# A nanobody against a Bacteroidota glyoxalase

Our target, a glyoxalase from Bacteroidota or possibly one domain of it: MIKGLFETHIEVSNMEEAIAFYSNILNLELAHIDHPRRIAFLWLTPAKKAMLGLWEKPSPIQKRHFAFQCDLEFIRDSAVSWLEKNDLKPYNFLNNGSAEPMVFAWMPAIAIYFDDPDGNSLEFISMLEGQGLPELGVINYVDWLKITETIQKPT

Our starting nanobody: QVQLVESGGGLVQAGGSLKVSCAASGRTSSLSFMAWFRQAPGKEREFVSGITRRGRTLYADSVKGRFTISRDNTKNTVSLQMDSLKPEDTAVYYCAAIEQVLGSLSAPENYDYWGQGTQVTVSS

A model of the two together, with the target as the first chain:
């Protein structure tokens, strides 16, 4: 049976610039370049369990969205400043002018968004402990902790 | 549409108890979260306590352990039992509700419906 998503593709307008972004900035490992099709394949996990394909297309490209699985501690404590240090613009699901990571209470998961150079929407996401609350929508992490009685560890 | 009507306010001595209630009518099945806010003279409206449709509760730090929120889905009411009352609990208490939670539960601007408020006065 299906064990997970192994590969997806996104369109990029310049393959060499996209490789630099995804490998040098996001630290993904370049696995292979298919020159006839103009696709660069990158590994997403250390165990070679998933791939991202960067498919070069003429502008304008068709924008897509996908999410990278990350550690909770990274998203909670570091991701916003990390993105800003790399000249990226973090935003949350509400797109409310704040960069505060937000919680999808039904999942449950915490997430933050940013765009690649072509405007593809990228996301850092981590599952949270505990039962989801499908009657809630998107809340901040402090409210999630209080309503689920989870004690936040000191940073 | 939803209408919220508070009741049960009054005057009570410090250390005493009081229960305020909020009756919801209209399309109440659409409400995901109901809450109490309070506003003292010259102060901003502040979050006190809230409860989800399925009974999960949230309390402001200043009232945790003294106040208890509860919900009766058959009567569409939310009640706030206030024990060990202090003069600083004196305020107009407002019932509020959200259809879809999109943001902070403590931010008044995220609430879709409001009651008219009920006065709670705690004397020394």
């Amino acid at each position: 049976m299906i064990k997970g998503l192994f590969e997806t593709h996104i369109e990029v307008s310049n393959m060499e610039e996209a490789i630099a972004f995804y490998s040098n900035i996001l630290n993904l490992e370049l696995a292979h370049i298919d020159h006839p099709r103009r696709i660069a394949f990158l590994w997403l996990t250390p165990a070679k369990k998933a791939m991202l394909g960067l498919w070069e297309k003429p502008s304008p490209i068709q924008k897509r969205h996908f999410a990278f699985q990350c550690d909770l501690e990274f998203i909670r404590d570091s991701a916003v400043s990390w993105l800003e240090k790399n000249d990226l613009k973090p935003y949350n699901f509400l797109n409310n002018g704040s960069a505060e990571p937000m919680v999808f209470a039904w999942m449950p998961a915490i997430a933050i968004y940013f765009d690649d150079p072509d405007g593809n929407s990228l996301e850092f996401i981590s599952m949270l402990e505990g039962q989801g609350l499908p009657e809630l929508g998107v809340i901040n992490y402090v409210d999630w902790l209080k309503i689920t009685e989870t004690i936040q560890k000191p940073t | 549409q939803v209408q919220l009507v508070e009741s049960g306010g009054g005057l009570v001595q410090a250390g005493g108890s009081l229960k305020v209630s909020c009756a919801a009518s209209g399309r109440t099945s659409s409400l995901s979260f109901m809450a109490w806010f309070r506003q003292a003279p010259g102060k901003e409206r502040e979050f006190v306590s809230g409860i989800t449709r399925r009974g999960r509760t949230l309390y402001a730090d200043s009232v945790k352990g003294r106040f208890t929120i509860s919900r009766d889905n058959t009567k569409n009411t939310v009640s706030l039992q206030m024990d060990s009352l202090k003069p600083e609990d004196t305020a107009v208490y407002y019932c509020a509700a959200i259809e879809q939670v999109l943001g902070s539960l403590s931010a008044p601007e995220n609430y879709d419906y409001w009651g008219q408020g009920t006065q709670v006065t705690v004397s020394s």

The site combines helical target residues P134–L136, D143, K146 and I147 with loop residues including L94, L133, V138 and I139. The binder's CDR2 lies against E135 and its surroundings, while CDR3 pairs backbone to backbone with V138. Numbering is sequential along each chain, not an antibody scheme.

Every structure and binding effect here is computed, not measured. Each design is compared with the best so far, the baseline.

## S32→N/V101→P

Honestly, S32→N/V101→P looks like a predicted improvement, and it becomes the baseline. In CDR1, N32 rests against target E135, which serine only grazed. In CDR3, proline loses valine's contact with target I139 but keeps L136 and the V138 backbone bond. Its ring may stiffen the loop, though we can't separate the swaps.

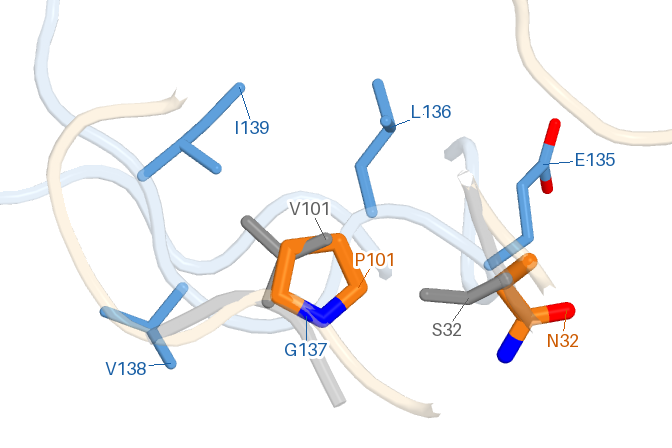
V101→P and S32→N beside target E135–I139, with old side chains gray, new ones orange and target residues blue. In every panel, a dashed line is a polar contact in that particular model; the text counts only contacts that most of the models share.

## P101→F/S104→M

With P101→F/S104→M in place, the binder plausibly binds far worse in the model, which finds no reliable placement. Proline sat against target L136, and serine skimmed N140 and D143. Both replacements are bulkier and may crowd CDR3.

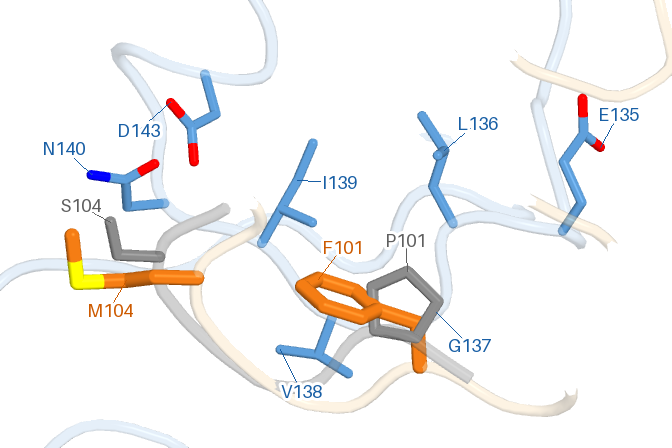
P101→F and S104→M near target L136, V138 and D143.

## F33→L/P101→F

After F33→L/P101→F, the predicted hold is much looser than the baseline's, and the docking is uncertain. F33 only brushed target L136 and I147. The recurring F101 is a suspect, but it isn't tested alone.

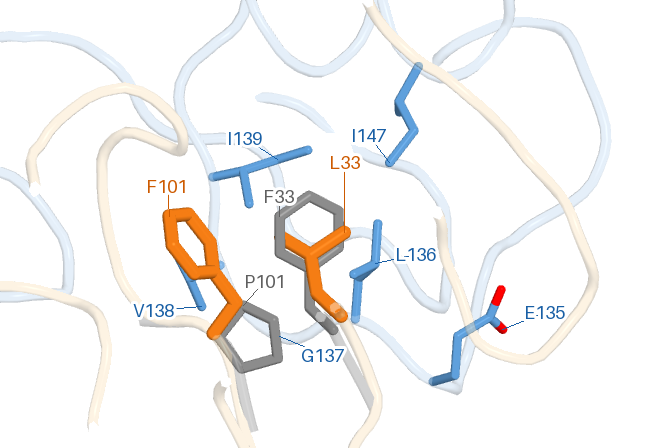
P101→F and F33→L near target L136 and I147.

## L58→H/G103→E

The L58→H/G103→E change badly hurts predicted binding, leaving no dependable complex. L58 lay against target K146 and I147, and G103 bonded to the V138 backbone. Glutamate may not fit where glycine approaches so closely.

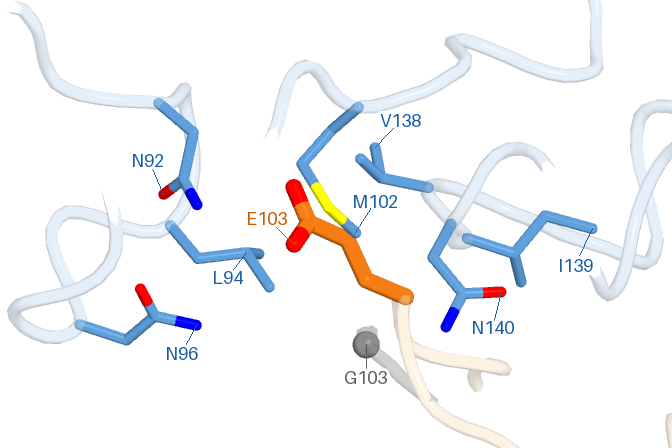
G103→E laid onto the earlier design's pose, near target L94, M102 and V138.

## T52→K/P101→R

It would seem that T52→K/P101→R leaves predicted affinity far lower, with the pose unresolved. Both original residues touched target L136, and long, charged side chains are probably poor partners for that leucine.

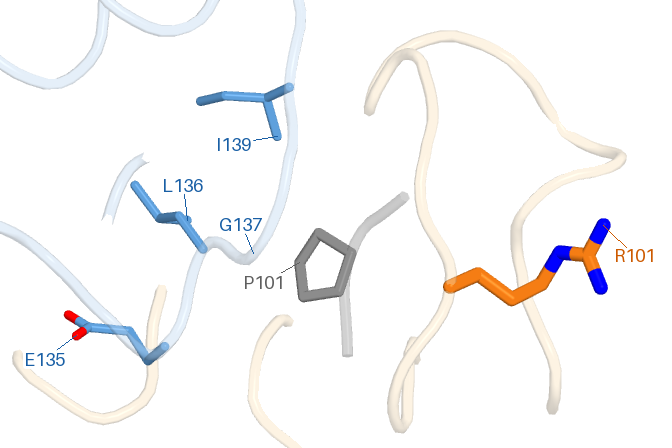
P101→R laid onto the earlier design's pose, near target L136 and I139.

## N32→T/R54→E/Q100→P/P101→G

Frankly, N32→T/R54→E/Q100→P/P101→G looks like a big step backward in the prediction, with no convincing docking. N32 and R54 both met target E135, which E54 could repel. Proline also lacks the side-chain amide with which Q100 could bond to the target's P134 backbone.

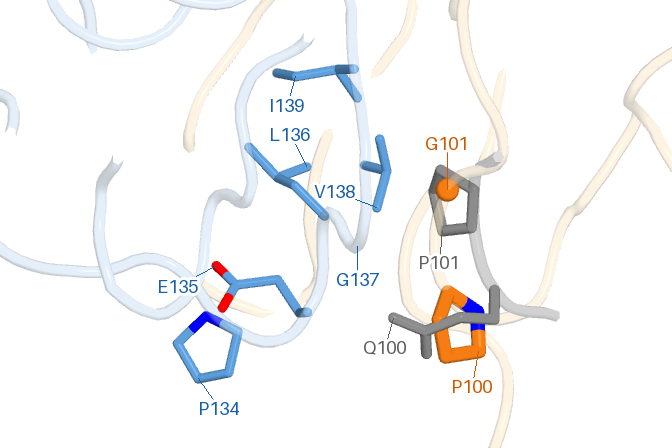
P101→G and Q100→P beside target P134–I139.

## P101→I/S106→R

Given P101→I/S106→R, we expect weaker binding. Isoleucine keeps proline's contacts with target L136 and V138. Where serine grazed target D143, arginine forms a salt bridge, but it also approaches the positive K146. That repulsion, and CDR2's lost packing on L136 and I147, may outweigh the gain.

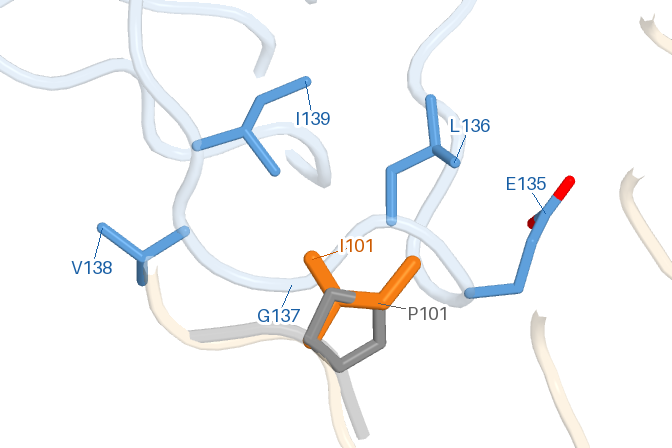
P101→I beside target L136, V138 and I139.

## N32→L/F33→L/L58→N/L102→K

After N32→L/F33→L/L58→N/L102→K, the modelled grip is far looser, and no placement is trustworthy. The swaps alter residues that met target E135, K146, I147, L94 and V138. Losing L58's hydrophobic surface could matter, but so could the rest.

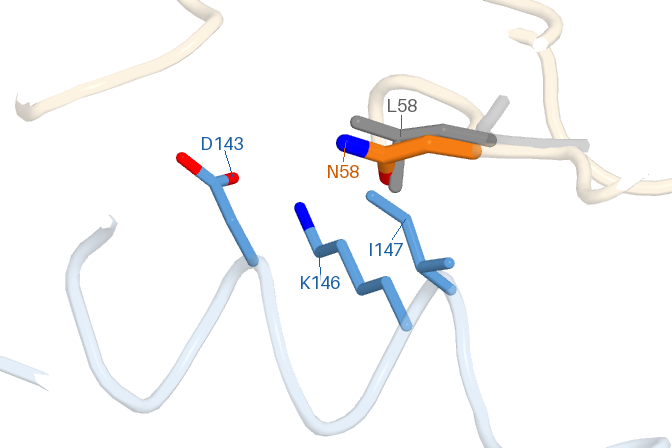
L58→N near target D143, K146 and I147.

## T57→Y/G103→T

The T57→Y/G103→T change sharply hurts computed binding, and the model can't settle on a complex. T57 was peripheral, near target K146, I147 and T150. At binder position 103, even a small branched side chain may obstruct the pairing with V138.

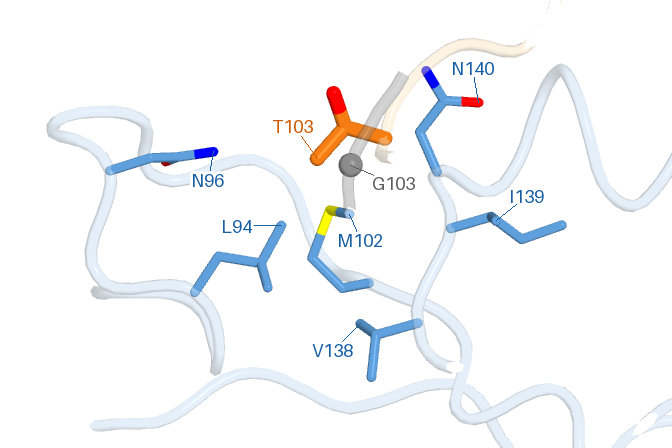
G103→T near target L94, M102 and V138.

## L58→G/G103→K/S104→G/L105→Q

L58→G/G103→K/S104→G/L105→Q seems to leave predicted affinity much lower, without a credible pose. L58 loses the side chain that met target K146 and I147, G103 gains one beside V138, and L105, which covered I139 and D143, turns polar. Any of these could contribute.

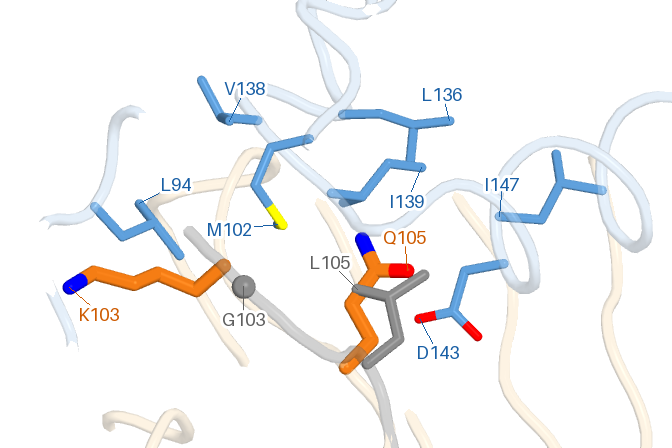
L105→Q and G103→K laid onto the earlier design's pose, near target V138, I139 and D143.

## R54→K/R56→Y

Honestly, R54→K/R56→Y looks like a step forward in the model, and we carry both swaps on. R54 simply leaned on target E135; lysine adds a salt bridge and a backbone hydrogen bond, and binder T52 regains its starting hydrogen bond to E135. Y56 gives up target I147 but keeps L133 and I151, hydrophobic neighbours that may suit a ring.

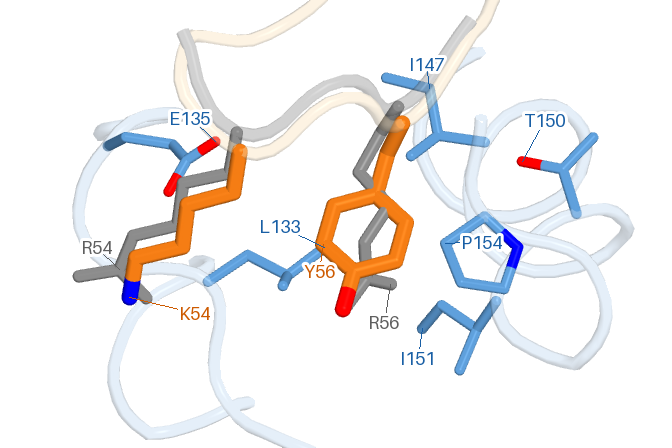
R56→Y and R54→K near target L133, E135 and I151.

## G55→N/L105→D

With G55→N/L105→D, the binder is expected to bind far worse, and its position is unclear. G55 hardly reached target P154. L105 packed against I139 and D143, so aspartate would trade hydrophobic contact for likely repulsion from D143.

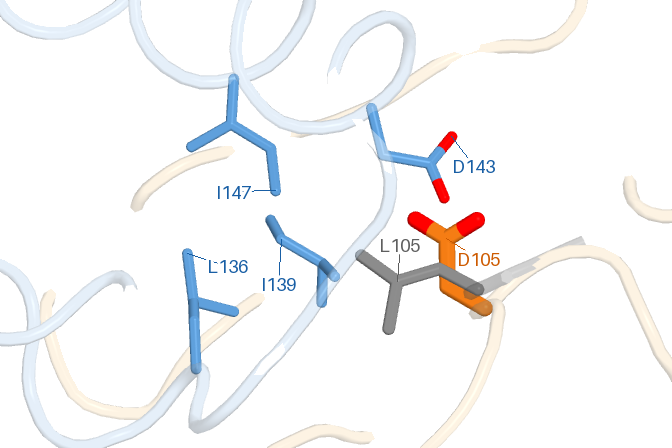
L105→D laid onto the earlier design's pose, near target I139 and D143.

## T52→W/R53→H/T57→N/G103→E

After T52→W/R53→H/T57→N/G103→E, the predicted hold is much weaker, with no secure docking. R53 and T57 were marginal contacts. More likely, tryptophan disrupts T52's fit against target E135 and L136, or glutamate disturbs the V138 pairing.

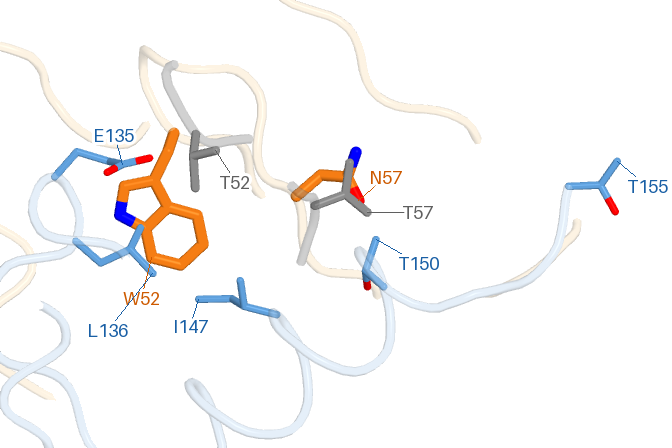
T52→W and T57→N near target E135, L136 and T150.

## R53→K/L102→R

The R53→K/L102→R change is about neutral for predicted binding, so the baseline stays. K53, like arginine, just grazes target E135. R102 loses leucine's packing on V138 but still lies against L94, perhaps through its hydrocarbon stem.

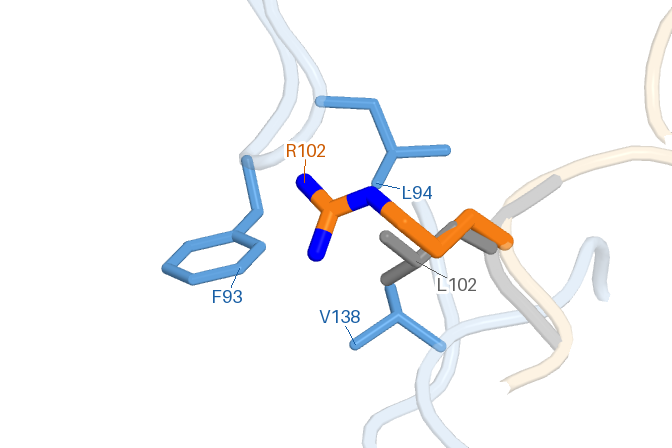
L102→R near target F93, L94 and V138.

## Y56→R/Q100→R/P101→G/L102→R

It would seem that Y56→R/Q100→R/P101→G/L102→R lowers predicted affinity. CDR3 gains backbone bonds to target L136, V138 and N140, and R100 meets G137. But proline's packing on L136 goes, R56 exchanges L133 for I147, and binder T52 lets go of E135. Extra backbone bonds apparently don't compensate.

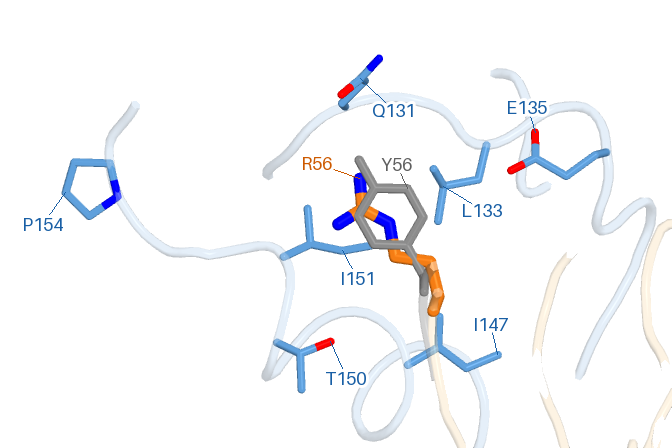
Y56→R near target L133, I147 and I151.

## T57→L/L102→R/N110→I/D112→Q

T57→L/L102→R/N110→I/D112→Q looks like a predicted improvement, and all four swaps enter the baseline. L57 remains peripheral, R102 keeps target L94 while losing V138, and binder positions 110 and 112 make no lasting contact before or after. Binder F33 now packs against L136, but the contacts don't really explain the gain.

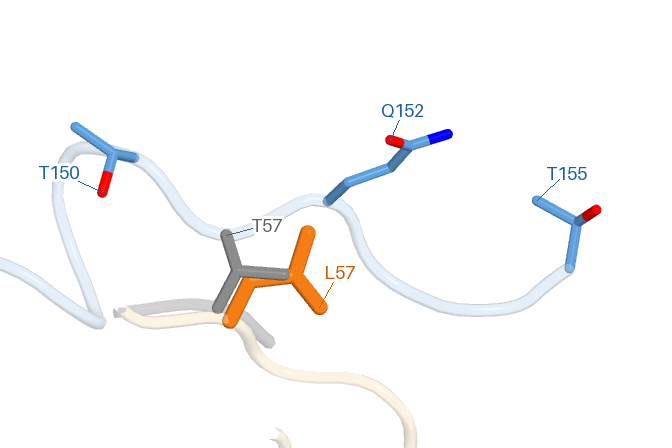
T57→L near target T150, Q152 and T155.

## G55→S/L57→M/P101→F/S104→E

With G55→S/L57→M/P101→F/S104→E, modelled binding is far worse, and the arrangement is in doubt. Binder positions 55 and 57 contributed little contact. Phenylalanine may again crowd proline's place by target L136, and E104 brings a negative charge near D143.

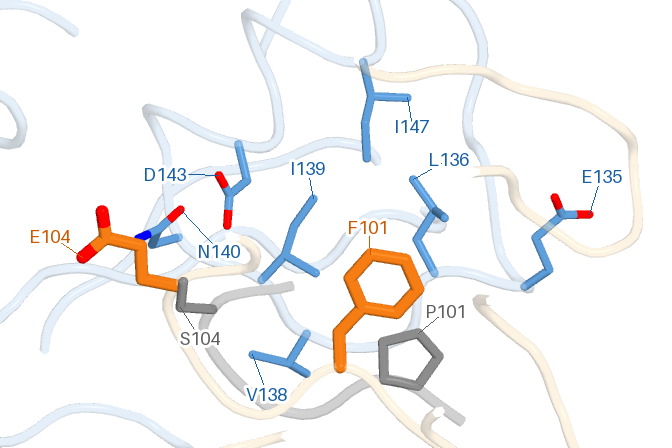
P101→F and S104→E near target L136, V138 and D143.

## Y56→S/P101→L

After Y56→S/P101→L, the predicted hold is far looser, although the binder still docks. Leucine keeps proline's contacts and adds target I139. Serine, however, loses tyrosine's packing on L133 and I151 and its hydrogen bond to Q131. Binder N32, F33 and T52 also lose contacts, suggesting a wider loosening.

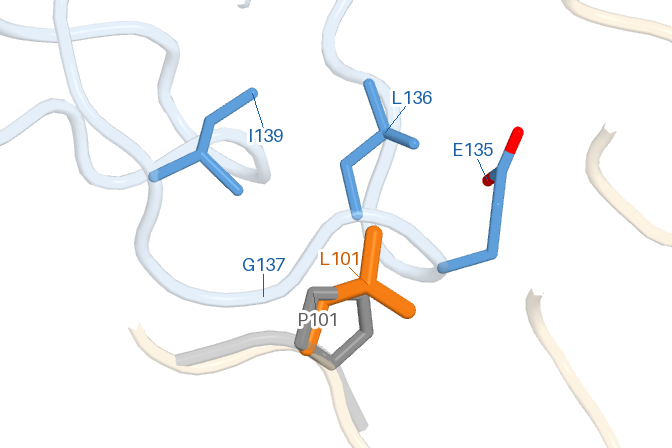
P101→L beside target L136 and I139.

## What this target wants

The best design carries S32→N/R54→K/R56→Y/T57→L/V101→P/L102→R/N110→I/D112→Q. It is predicted to bind far better than the start, with a confidently modelled interface.

Its sequence: QVQLVESGGGLVQAGGSLKVSCAASGRTSSLNFMAWFRQAPGKEREFVSGITRKGYLLYADSVKGRFTISRDNTKNTVSLQMDSLKPEDTAVYYCAAIEQPRGSLSAPEIYQYWGQGTQVTVSS

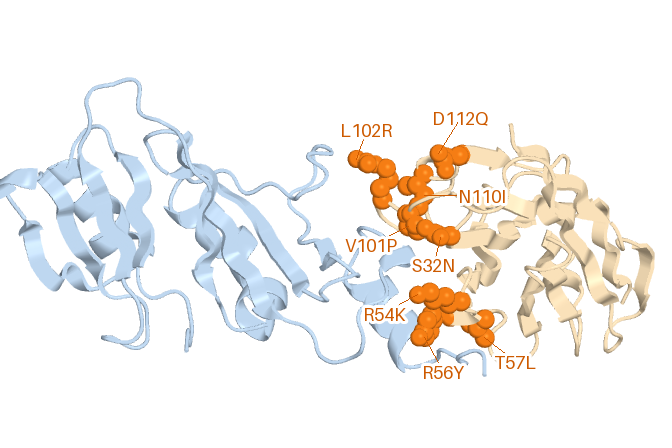
The final complex, target pale blue and binder pale orange, with side chains that differ from the start as orange spheres.

Because the swaps came in groups, individual preferences are inferences. Around target E135, the predictions favor polar binder residues: N32, a small hydrogen-bonding T52 and a positive K54. They favor an aromatic Y56 against target L133 and I151, with a bond to Q131, plus hydrophobic F33 against L136 and L58 against K146 and I147.

In CDR3, they favor Q100 bonding to the target's P134 backbone, a compact P101 on L136, and G103, which joins P101 in pairing with V138. Binder position 102 accepts leucine or arginine against target L94, while L105 supplies hydrophobic cover for I139 and D143.

They disfavor designs with phenylalanine or arginine at binder position 101, a side chain at 103, a large residue at 52, or loss of leucine at 58 or 105. Acidic residues facing target E135 or D143 also look risky, as does a positive charge near K146.